Scientist: What is the target, and which part of it does the binder face? The two starting sequences are these.
Target, HypA from Caldimicrobium: MHEYSLFLSLLKIIEDQLKPFKNPRVSKAVLLIGEFSGIDLEYLKEVIKNFKRGTPLDRAEIIFEEEPLKVRCFSCGREGEPQENKALCPFCGSFEVKIIGGLDLILKTLEIEDEEGFSN
Starting binder, a 75-residue minibinder: QKELLDDFGLYLYFYNEDGERYLKGYLELEDGSTAELEYNIDKKTPKFRFDNLNFSEIKKIIKIFIKIFKKILKQ

Computed backbone of the complex, before any changes:
Amino acid sequence: MHEYSLFLSLLKIIEDQLKPFKNPRVSKAVLLIGEFSGIDLEYLKEVIKNFKRGTPLDRAEIIFEEEPLKVRCFSCGREGEPQENKALCPFCGSFEVKIIGGLDLILKTLEIEDEEGFSN
Amino acid sequence: QKELLDDFGLYLYFYNEDGERYLKGYLELEDGSTAELEYNIDKKTPKFRFDNLNFSEIKKIIKIFIKIFKKILKQ
Repeated sequence: MHEYSLFLSLLKIIEDQLKPFKNPRVSKAVLLIGEFSGIDLEYLKEVIKNFKRGTPLDRAEIIFEEEPLKVRCFSCGREGEPQENKALCPFCGSFEVKIIGGLDLILKTLEIEDEEGFSN
Repeated sequence: QKELLDDFGLYLYFYNEDGERYLKGYLELEDGSTAELEYNIDKKTPKFRFDNLNFSEIKKIIKIFIKIFKKILKQ
């Protein structure tokens, strides 16, 4: 399942960041979900709810934010949200754009606490 | 309390809250990403916050904060 694999990948990334700590936990995580990421947000929430127990995310406040599709225009240099989900510059209409956001799941914010201090 | 560690672009300050002493460090990178360590000196407990950071950089930044905080607190 796509959302379960995403959770496992996110968890691995977070756990790697926790290695310097003796007894770490995540107190807060903010996930930025791209509008065109293909992620079923409600299913992802259910996956996280069901599988976070016994992980460093067990008691974390997990916040989900949506990110709209965003482009950078090489013709006019501006950045914006294209209209009607067309990959065109919303300012000048050029096709010469790069998608710069709204395609992925991003860990936007991570808060880590440790009751036993740092690993040496 | 007051020396800015300009080599790292790190803001540092001490404060007291609810009878406990804290040392807080804040780093803002050129790409707008930020990292923060709030250390409770009395409980010896850290709280890190990272915004918009590349995951590969988080471990490096944690190690930098730990090294600096240990030096300041003279561990």

Colleague: It is a hydrogenase maturation factor, a protein that helps deliver nickel to hydrogenase enzymes; the sequence may be one domain of it. The site centers on a target strand, L107 to D114. The binder's strand 5 lies along it, pairing backbone to backbone at the target's K108, L110, I112 and D114. Target acids E111 and E113 face binder lysine K47, and E111 also faces binder R49. Beside the strand is an oily patch, the target's I13, P20, F21 and F118, covered largely by the binder's helix 1. Everything here, structures and outcomes alike, is a model's computed prediction: likely, but not verified by measurement.

Scientist: The first candidate carries Y39->K, K47->R and F48->L. How does it fare against the parent?

Colleague: It is predicted to fare far worse, so the parent stays. In the parent, binder Y39 rests on the target's F118, K47 bridges E111 and E113, and F48 covers F21 and F118. The candidate's interface isn't reliably modelled, so its contacts are unknown. One plausible factor is Y39->K, which swaps an aromatic ring for a charge beside F118, but the three edits aren't separated.

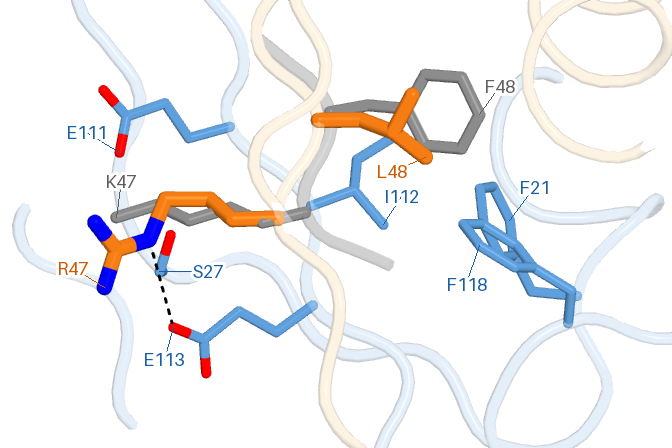
Binder edits F48->L and K47->R, old side chains gray and new ones orange, near the target's F21, E111, I112, E113 and F118 in blue. These views use one predicted model apiece and draw its polar contacts as dashes; the text follows the consensus of the predictions, so the two can differ.

Scientist: Does the pair K59->L and I66->A, both on helix 1, leave binding intact?

Colleague: No, predicted binding is worse, and the parent is kept. K59 lies along the target's D16, and its backbone hydrogen-bonds to Q17; I66 sits on F118. No trustworthy pose shows what replaces those contacts. Alanine is smaller than isoleucine, so it probably covers less of F118, though K59->L may matter as much.

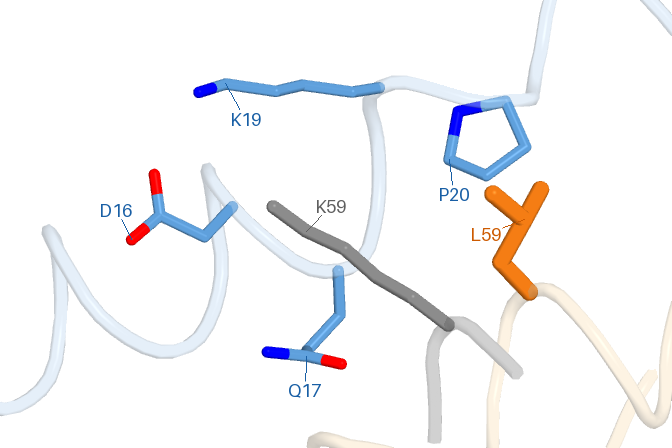
Binder edit K59->L near the target's D16, Q17, K19 and P20.

Scientist: Next come G32->K, F48->I and I58->M. What do they do to the strength of the complex?

Colleague: They strengthen it, by prediction, and all three pass into the parent. I48 still covers the target's F21 and keeps its backbone bond to I112. It adds side-chain contact with I112 but gives up F118. M58 stays on Q17, as I58 did, and position 32 has no steady target contact before or after. R49 loses its salt bridge with E111, so the contacts don't fully explain the gain.

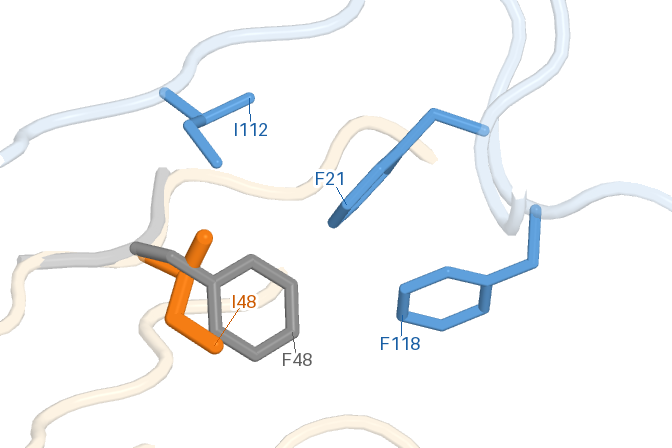
Binder edit F48->I near the target's F21, I112 and F118.

Scientist: On helix 1, is F55->S with I62->R predicted to strengthen or weaken binding?

Colleague: To weaken it; the parent stays. F55 fills space against the target's I13, Q17 and L107, while S55 only grazes I13 and Q17. R62 keeps I62's contact with P20 and adds hydrogen bonds to Q17, and binder K70 now reaches F118. Those polar gains probably don't repay the oily surface lost at 55.

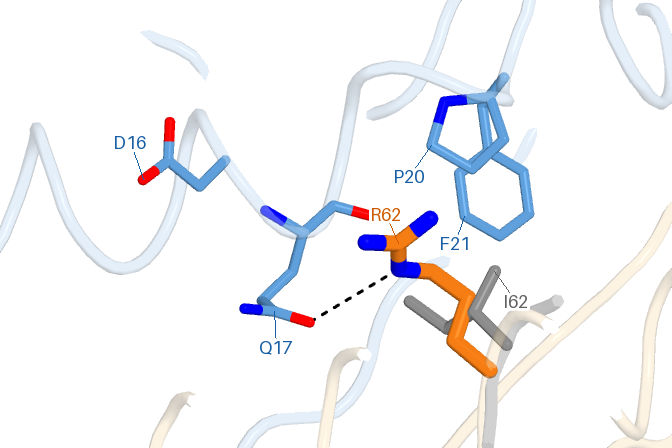
Binder edit I62->R near the target's D16, Q17, P20 and F21.

Scientist: How does the candidate with F55->L and K70->Y compare with the parent?

Colleague: It is predicted to be worse, and is not carried forward. L55 still meets the target's I13 but loses Q17 and L107, perhaps because leucine is smaller than phenylalanine. At the far end of the helix, K70 has only light contact with S119 and N120, and Y70 keeps just the N120 part.

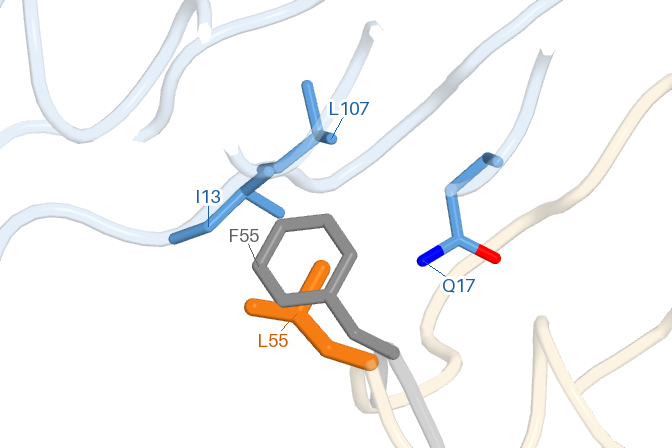
Binder edit F55->L near the target's I13, Q17 and L107.

Scientist: Three neighbors on strand 5 change together: I48->L, R49->H and F50->Y. Is binding left intact?

Colleague: No, the prediction is far worse, and the parent is unchanged. I48 covers the target's F21 and I112, R49 lies along T109 and E111, and F50 sits on L110. The new arrangement can't be read with confidence. Histidine is usually a weaker positive charge than arginine, which may suit E111 less, but any of the three could be responsible.

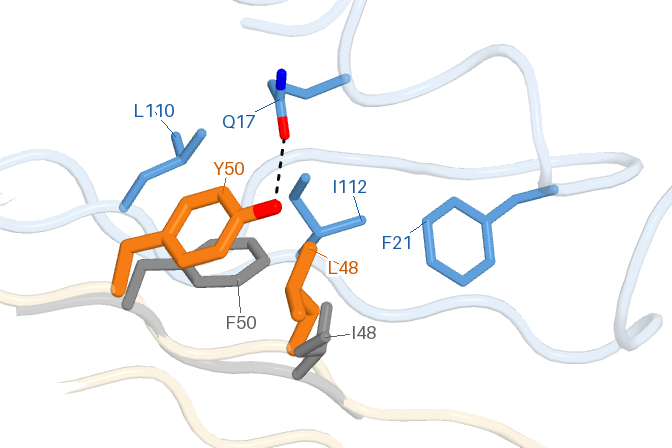
Binder edits I48->L and F50->Y near the target's Q17, F21, L110 and I112.

Scientist: What do R49->L and N52->A do to the strength of the complex?

Colleague: They weaken it greatly, in the model's view, so the parent stands. R49 runs along the target's T109 and E111, despite having K28's like charge nearby. N52 pairs with K108 through its backbone, which alanine also has. The loss of positive charge beside E111 is therefore the likelier problem, though the candidate has no dependable pose to confirm it.

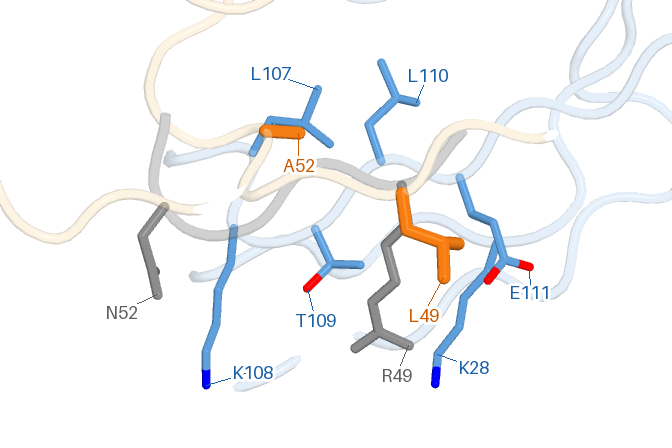
Binder edits R49->L and N52->A, laid onto the earlier design's pose, near the target's K28, K108, T109 and E111.

Scientist: Is K47->M with L53->A predicted to strengthen or weaken binding?

Colleague: To weaken it, and by a lot; neither edit is kept. K47 forms salt bridges with the target's E111 and E113, whereas L53 only grazes L107. Methionine carries no charge to offer the two acids, which probably hurts, though the new contacts can't be seen reliably.

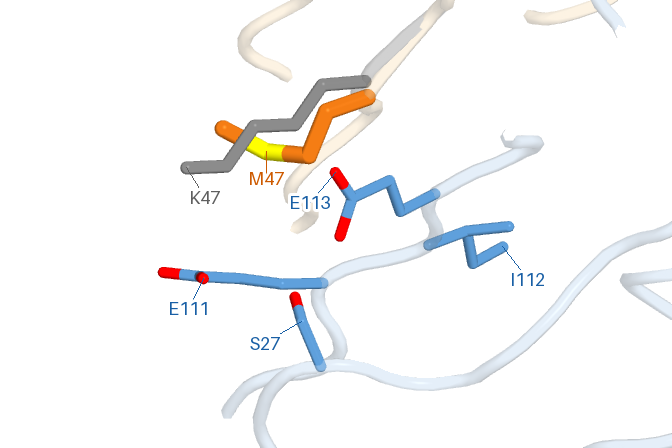
Binder edit K47->M near the target's S27, E111, I112 and E113.

Scientist: A four-edit candidate has F50->L, D51->N, F55->G and M58->F. How does it fare?

Colleague: Worse than the parent, by prediction, so the parent remains. L50 keeps the backbone bond to the target's L110 but loses the side-chain packing there. N51 still hydrogen-bonds to T109, and F58 still covers Q17. G55 touches nothing steadily, as expected of a residue with no side chain to reach I13. R49 regains its bridge to E111, but that doesn't rescue the set.

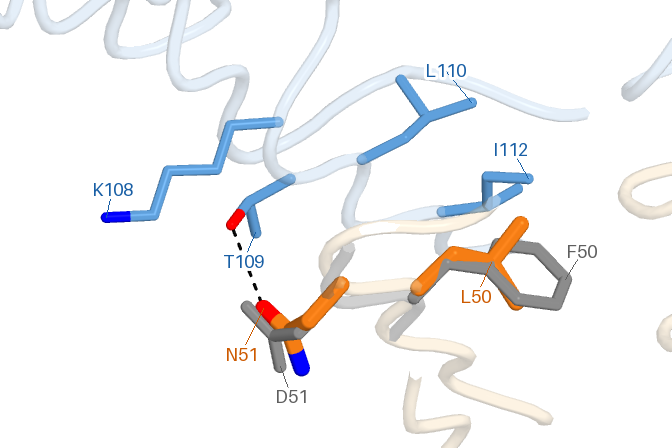
Binder edits F50->L and D51->N near the target's K108, T109, L110 and I112.

Scientist: Do I62->V and K70->F, on helix 1, leave binding intact?

Colleague: No, it is predicted to be worse, and the parent is kept. V62 still sits on the target's P20, and F70 makes only light contact with N120. Elsewhere, Y39 loses F118 and F55 loses Q17. Valine's smaller side chain may fill the helix's contact surface less well, but the cause isn't isolated.

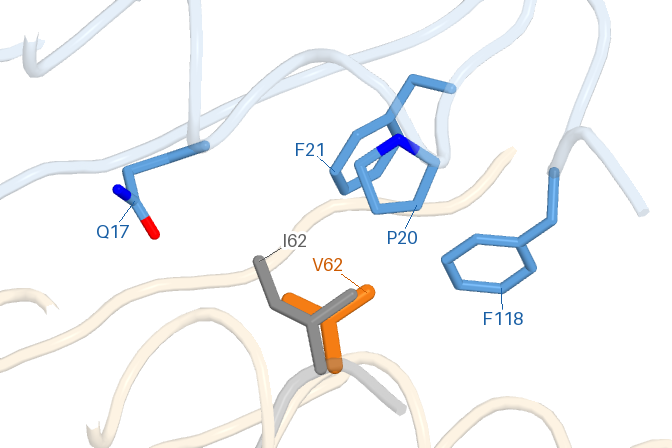
Binder edit I62->V near the target's Q17, P20, F21 and F118.

Scientist: What about L37->Y on strand 4 together with K47->H on strand 5?

Colleague: The complex is predicted to be far weaker, so the parent doesn't change. L37 covers the target's F118, and K47 bridges E111 and E113. Histidine is mostly uncharged at neutral pH, so it is probably a poorer partner for two acids. The pose is too uncertain to show this, or to clear L37->Y.

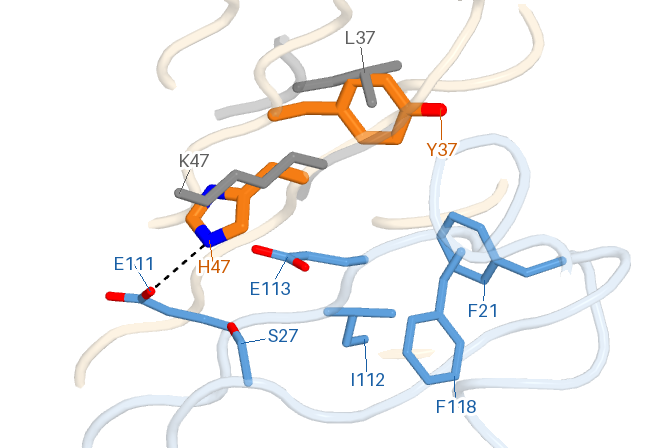
Binder edits K47->H and L37->Y near the target's E111, I112, E113 and F118.

Scientist: Then L37->M, K44->M, R49->L and F50->Y together: stronger or weaker?

Colleague: Far weaker, by prediction, and none is carried forward. This candidate again puts leucine at 49, removing the positive charge beside the target's E111, and tyrosine at 50, where F50 sits on L110. K44 only skims E116 and G117, and L37 rests on F118. The lost charge is a reasonable suspect, but without a clear pose the blame can't be divided.

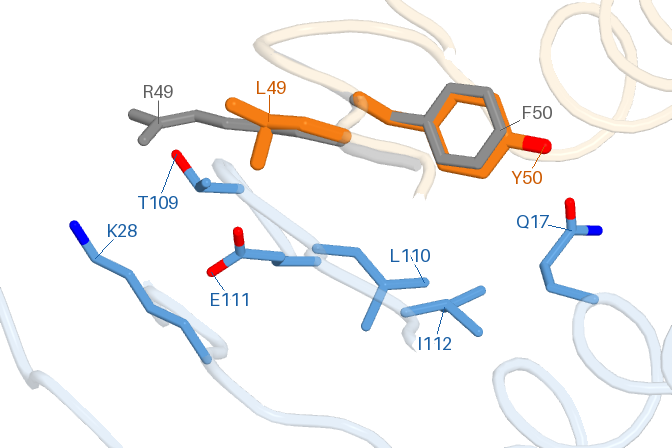
Binder edits F50->Y and R49->L near the target's K28, T109, L110 and E111.

Scientist: How does L37->M with I62->M compare with the parent?

Colleague: It is predicted to be better, and both edits join the parent. M37 stays on the target's F118, while M62 keeps P20 and adds F21, perhaps because methionine is long and flexible. R49 regains its salt bridge with E111, I66 reaches P20 and F69 reaches F118. The one loss is F55's contact with Q17.

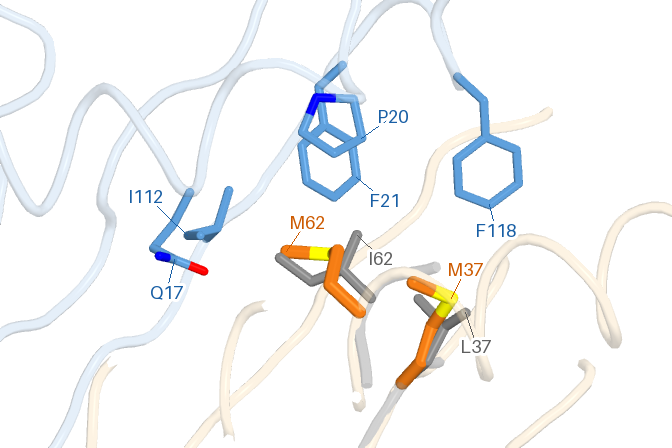
Binder edits I62->M and L37->M near the target's P20, F21 and F118.

Scientist: Does the set E38->L, T45->S, F55->N and I64->V leave binding intact?

Colleague: Yes, and it is predicted to improve it; all four enter the parent. N55 still touches the target's I13 and trades L107 for a hydrogen bond to Q17, which suits a polar side chain. S45 gives up packing on D114 and E115, but its side chain bonds to D114's backbone. K44 gains a backbone bond to G117. Positions 38 and 64 have no steady target contact, so their share is unknown.

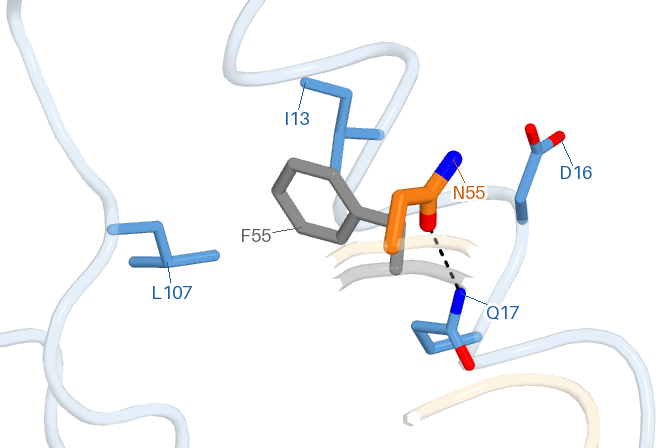
Binder edit F55->N near the target's I13, D16, Q17 and L107.

Scientist: What do P46->I and N55->Y do to the strength of the complex?

Colleague: They weaken it severely, according to the model, and the parent stays. Yet many contacts survive: I46 keeps the target's F21, G117 and F118 and the backbone bond to D114, and Y55 reaches I13 and L107. The losses are N55's bond to Q17, S45's to D114, F50's packing on L110 and M62's on P20. They point to a disturbed fit, but don't account for so large a drop.

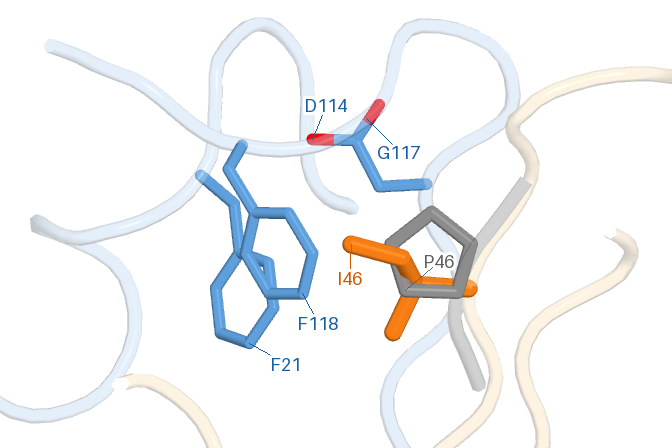
Binder edit P46->I near the target's F21, D114, G117 and F118.

Scientist: Is I48->E, with M58->F and F69->L, predicted to strengthen or weaken binding?

Colleague: To weaken it, by a wide margin; the parent is unchanged. I48 sits on the target's F21 and I112, M58 on Q17 and F69 on F118. A negative charge at 48 would probably be unwelcome against those oily residues. The pose is unreliable, though, and the other two edits may contribute.

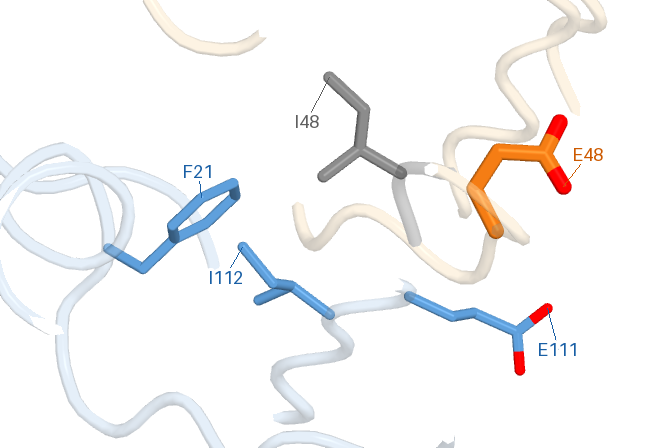
Binder edit I48->E, laid onto the earlier design's pose, near the target's F21, E111 and I112.

Scientist: How does the candidate with L5->I and F69->V fare?

Colleague: Better than the parent, by prediction, so both edits are kept. V69 still covers the target's F118, and position 5 has no steady contact with the target. Around them, K47 bridges E113 instead of E111, I48 shifts from I112 to F118, and Y39 leaves F118. That is a reshuffle rather than a clear net gain, so the reason stays open.

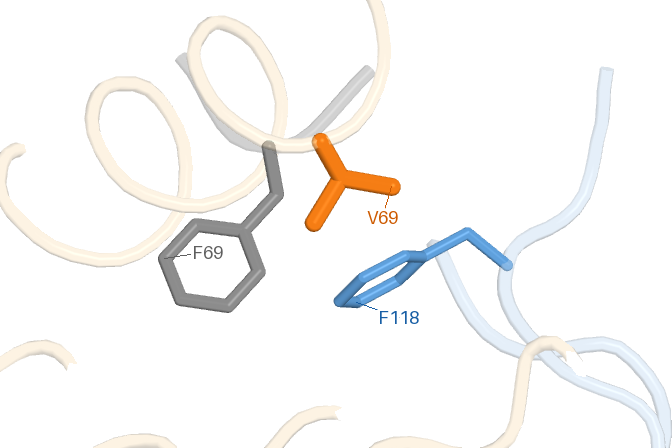
Binder edit F69->V near the target's F118.

Scientist: Now K44->G, P46->I and M62->I. Is binding left intact?

Colleague: Yes, and predicted to improve, so these three become part of the parent. G44 keeps the backbone bond to the target's G117, which needs no side chain. I46 keeps its backbone bond to D114 and its hold on G117 and F118, but leaves F21. I62 exchanges F21 for Q17 and P20. K47 bridges E111 again and F65 reaches F118, while M37 loses F118 and S45 its bond to D114. P46->I does well in this company, unlike beside N55->Y.

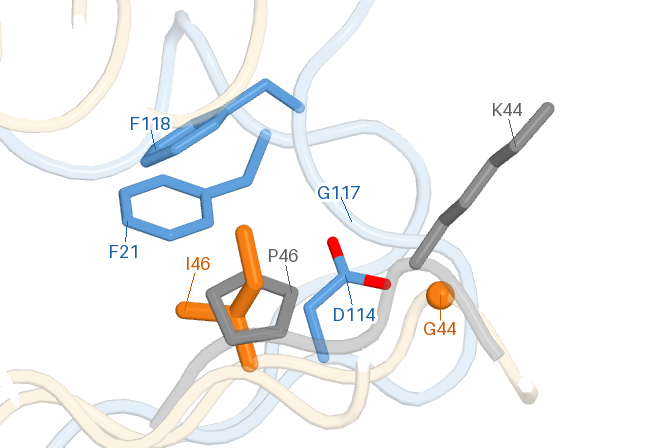
Binder edits P46->I and K44->G near the target's F21, D114, G117 and F118.

Scientist: And K47->Q, R49->Q and K59->H: what happens to the strength of the complex?

Colleague: It is predicted to drop sharply, so the parent stands. Q47 hydrogen-bonds to the target's E111 and lies along E113, Q49 still covers T109 and E111, and H59 keeps the backbone bond to Q17. What disappears is every salt bridge from 47 and 49, since glutamine has no charge. That is the likeliest reason, although K59->H isn't tested apart.

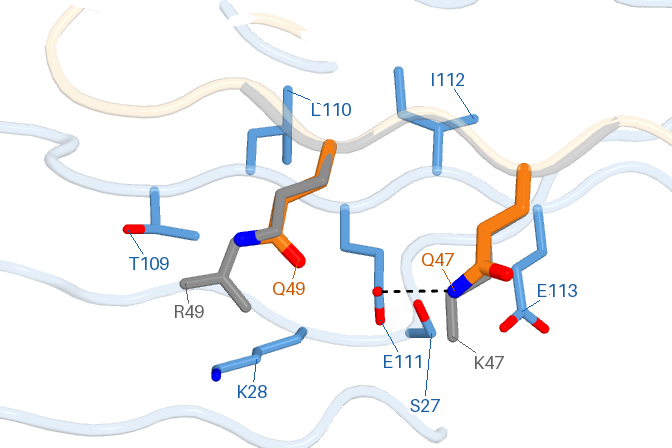
Binder edits K47->Q and R49->Q near the target's K28, T109, E111 and E113.

Scientist: Which design is the best overall, then?

Colleague: The parent that gained K44->G, P46->I and M62->I. It is predicted to bind far better than the starting design. It also carries L5->I, G32->K, L37->M, E38->L, T45->S, F48->I, F55->N, I58->M, I64->V and F69->V, and position 62 is back to its original isoleucine.
Final binder: QKELIDDFGLYLYFYNEDGERYLKGYLELEDKSTAEMLYNIDKGSIKIRFDNLNNSEMKKIIKVFIKIVKKILKQ

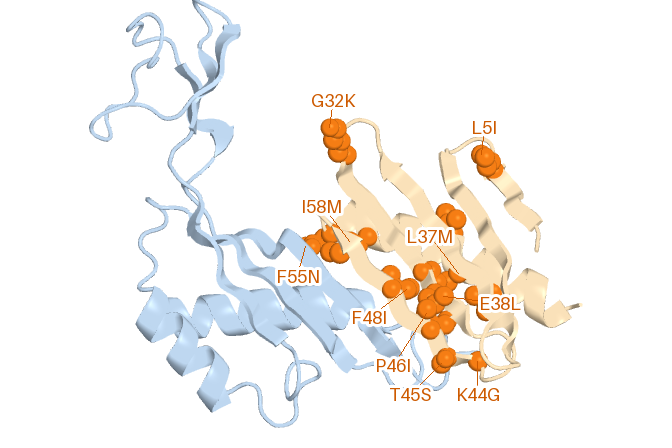
The whole final complex, target pale blue and binder pale orange, with the side chains that differ from the start shown as orange spheres.

Scientist: So what does this target want from a binder?

Colleague: The predictions favor a strand paired along the target's L107 to D114, with positive charge facing its acids. Keep lysine at 47, for E111 and E113: arginine, methionine, histidine and glutamine all appear in candidates that fall far behind. Keep arginine at 49, for E111: histidine, leucine and glutamine do no better. Each of those swaps came with other edits, so the case is strong but not clean.

Between these charges, position 48 needs an oily side chain against F21, and isoleucine is favored; leucine and glutamate both appear only in far weaker candidates. Phenylalanine is the safe choice at 50, on L110, since tyrosine and leucine occur only in losing sets. Where the backbone does the work, as at 44, the side chain can be small.

On helix 1, position 55 favors asparagine, which touches I13 and bonds to Q17; serine, leucine, glycine and tyrosine all sit in weaker candidates. Position 62 favors isoleucine or methionine on P20, over valine or arginine. Methionine at 58 suits Q17, and valine at 69 is enough for F118. Position 46 remains uncertain, because isoleucine there appears in both a failed and a successful set. Above all, avoid stripping the positive charges from 47 and 49, or putting a negative one at 48.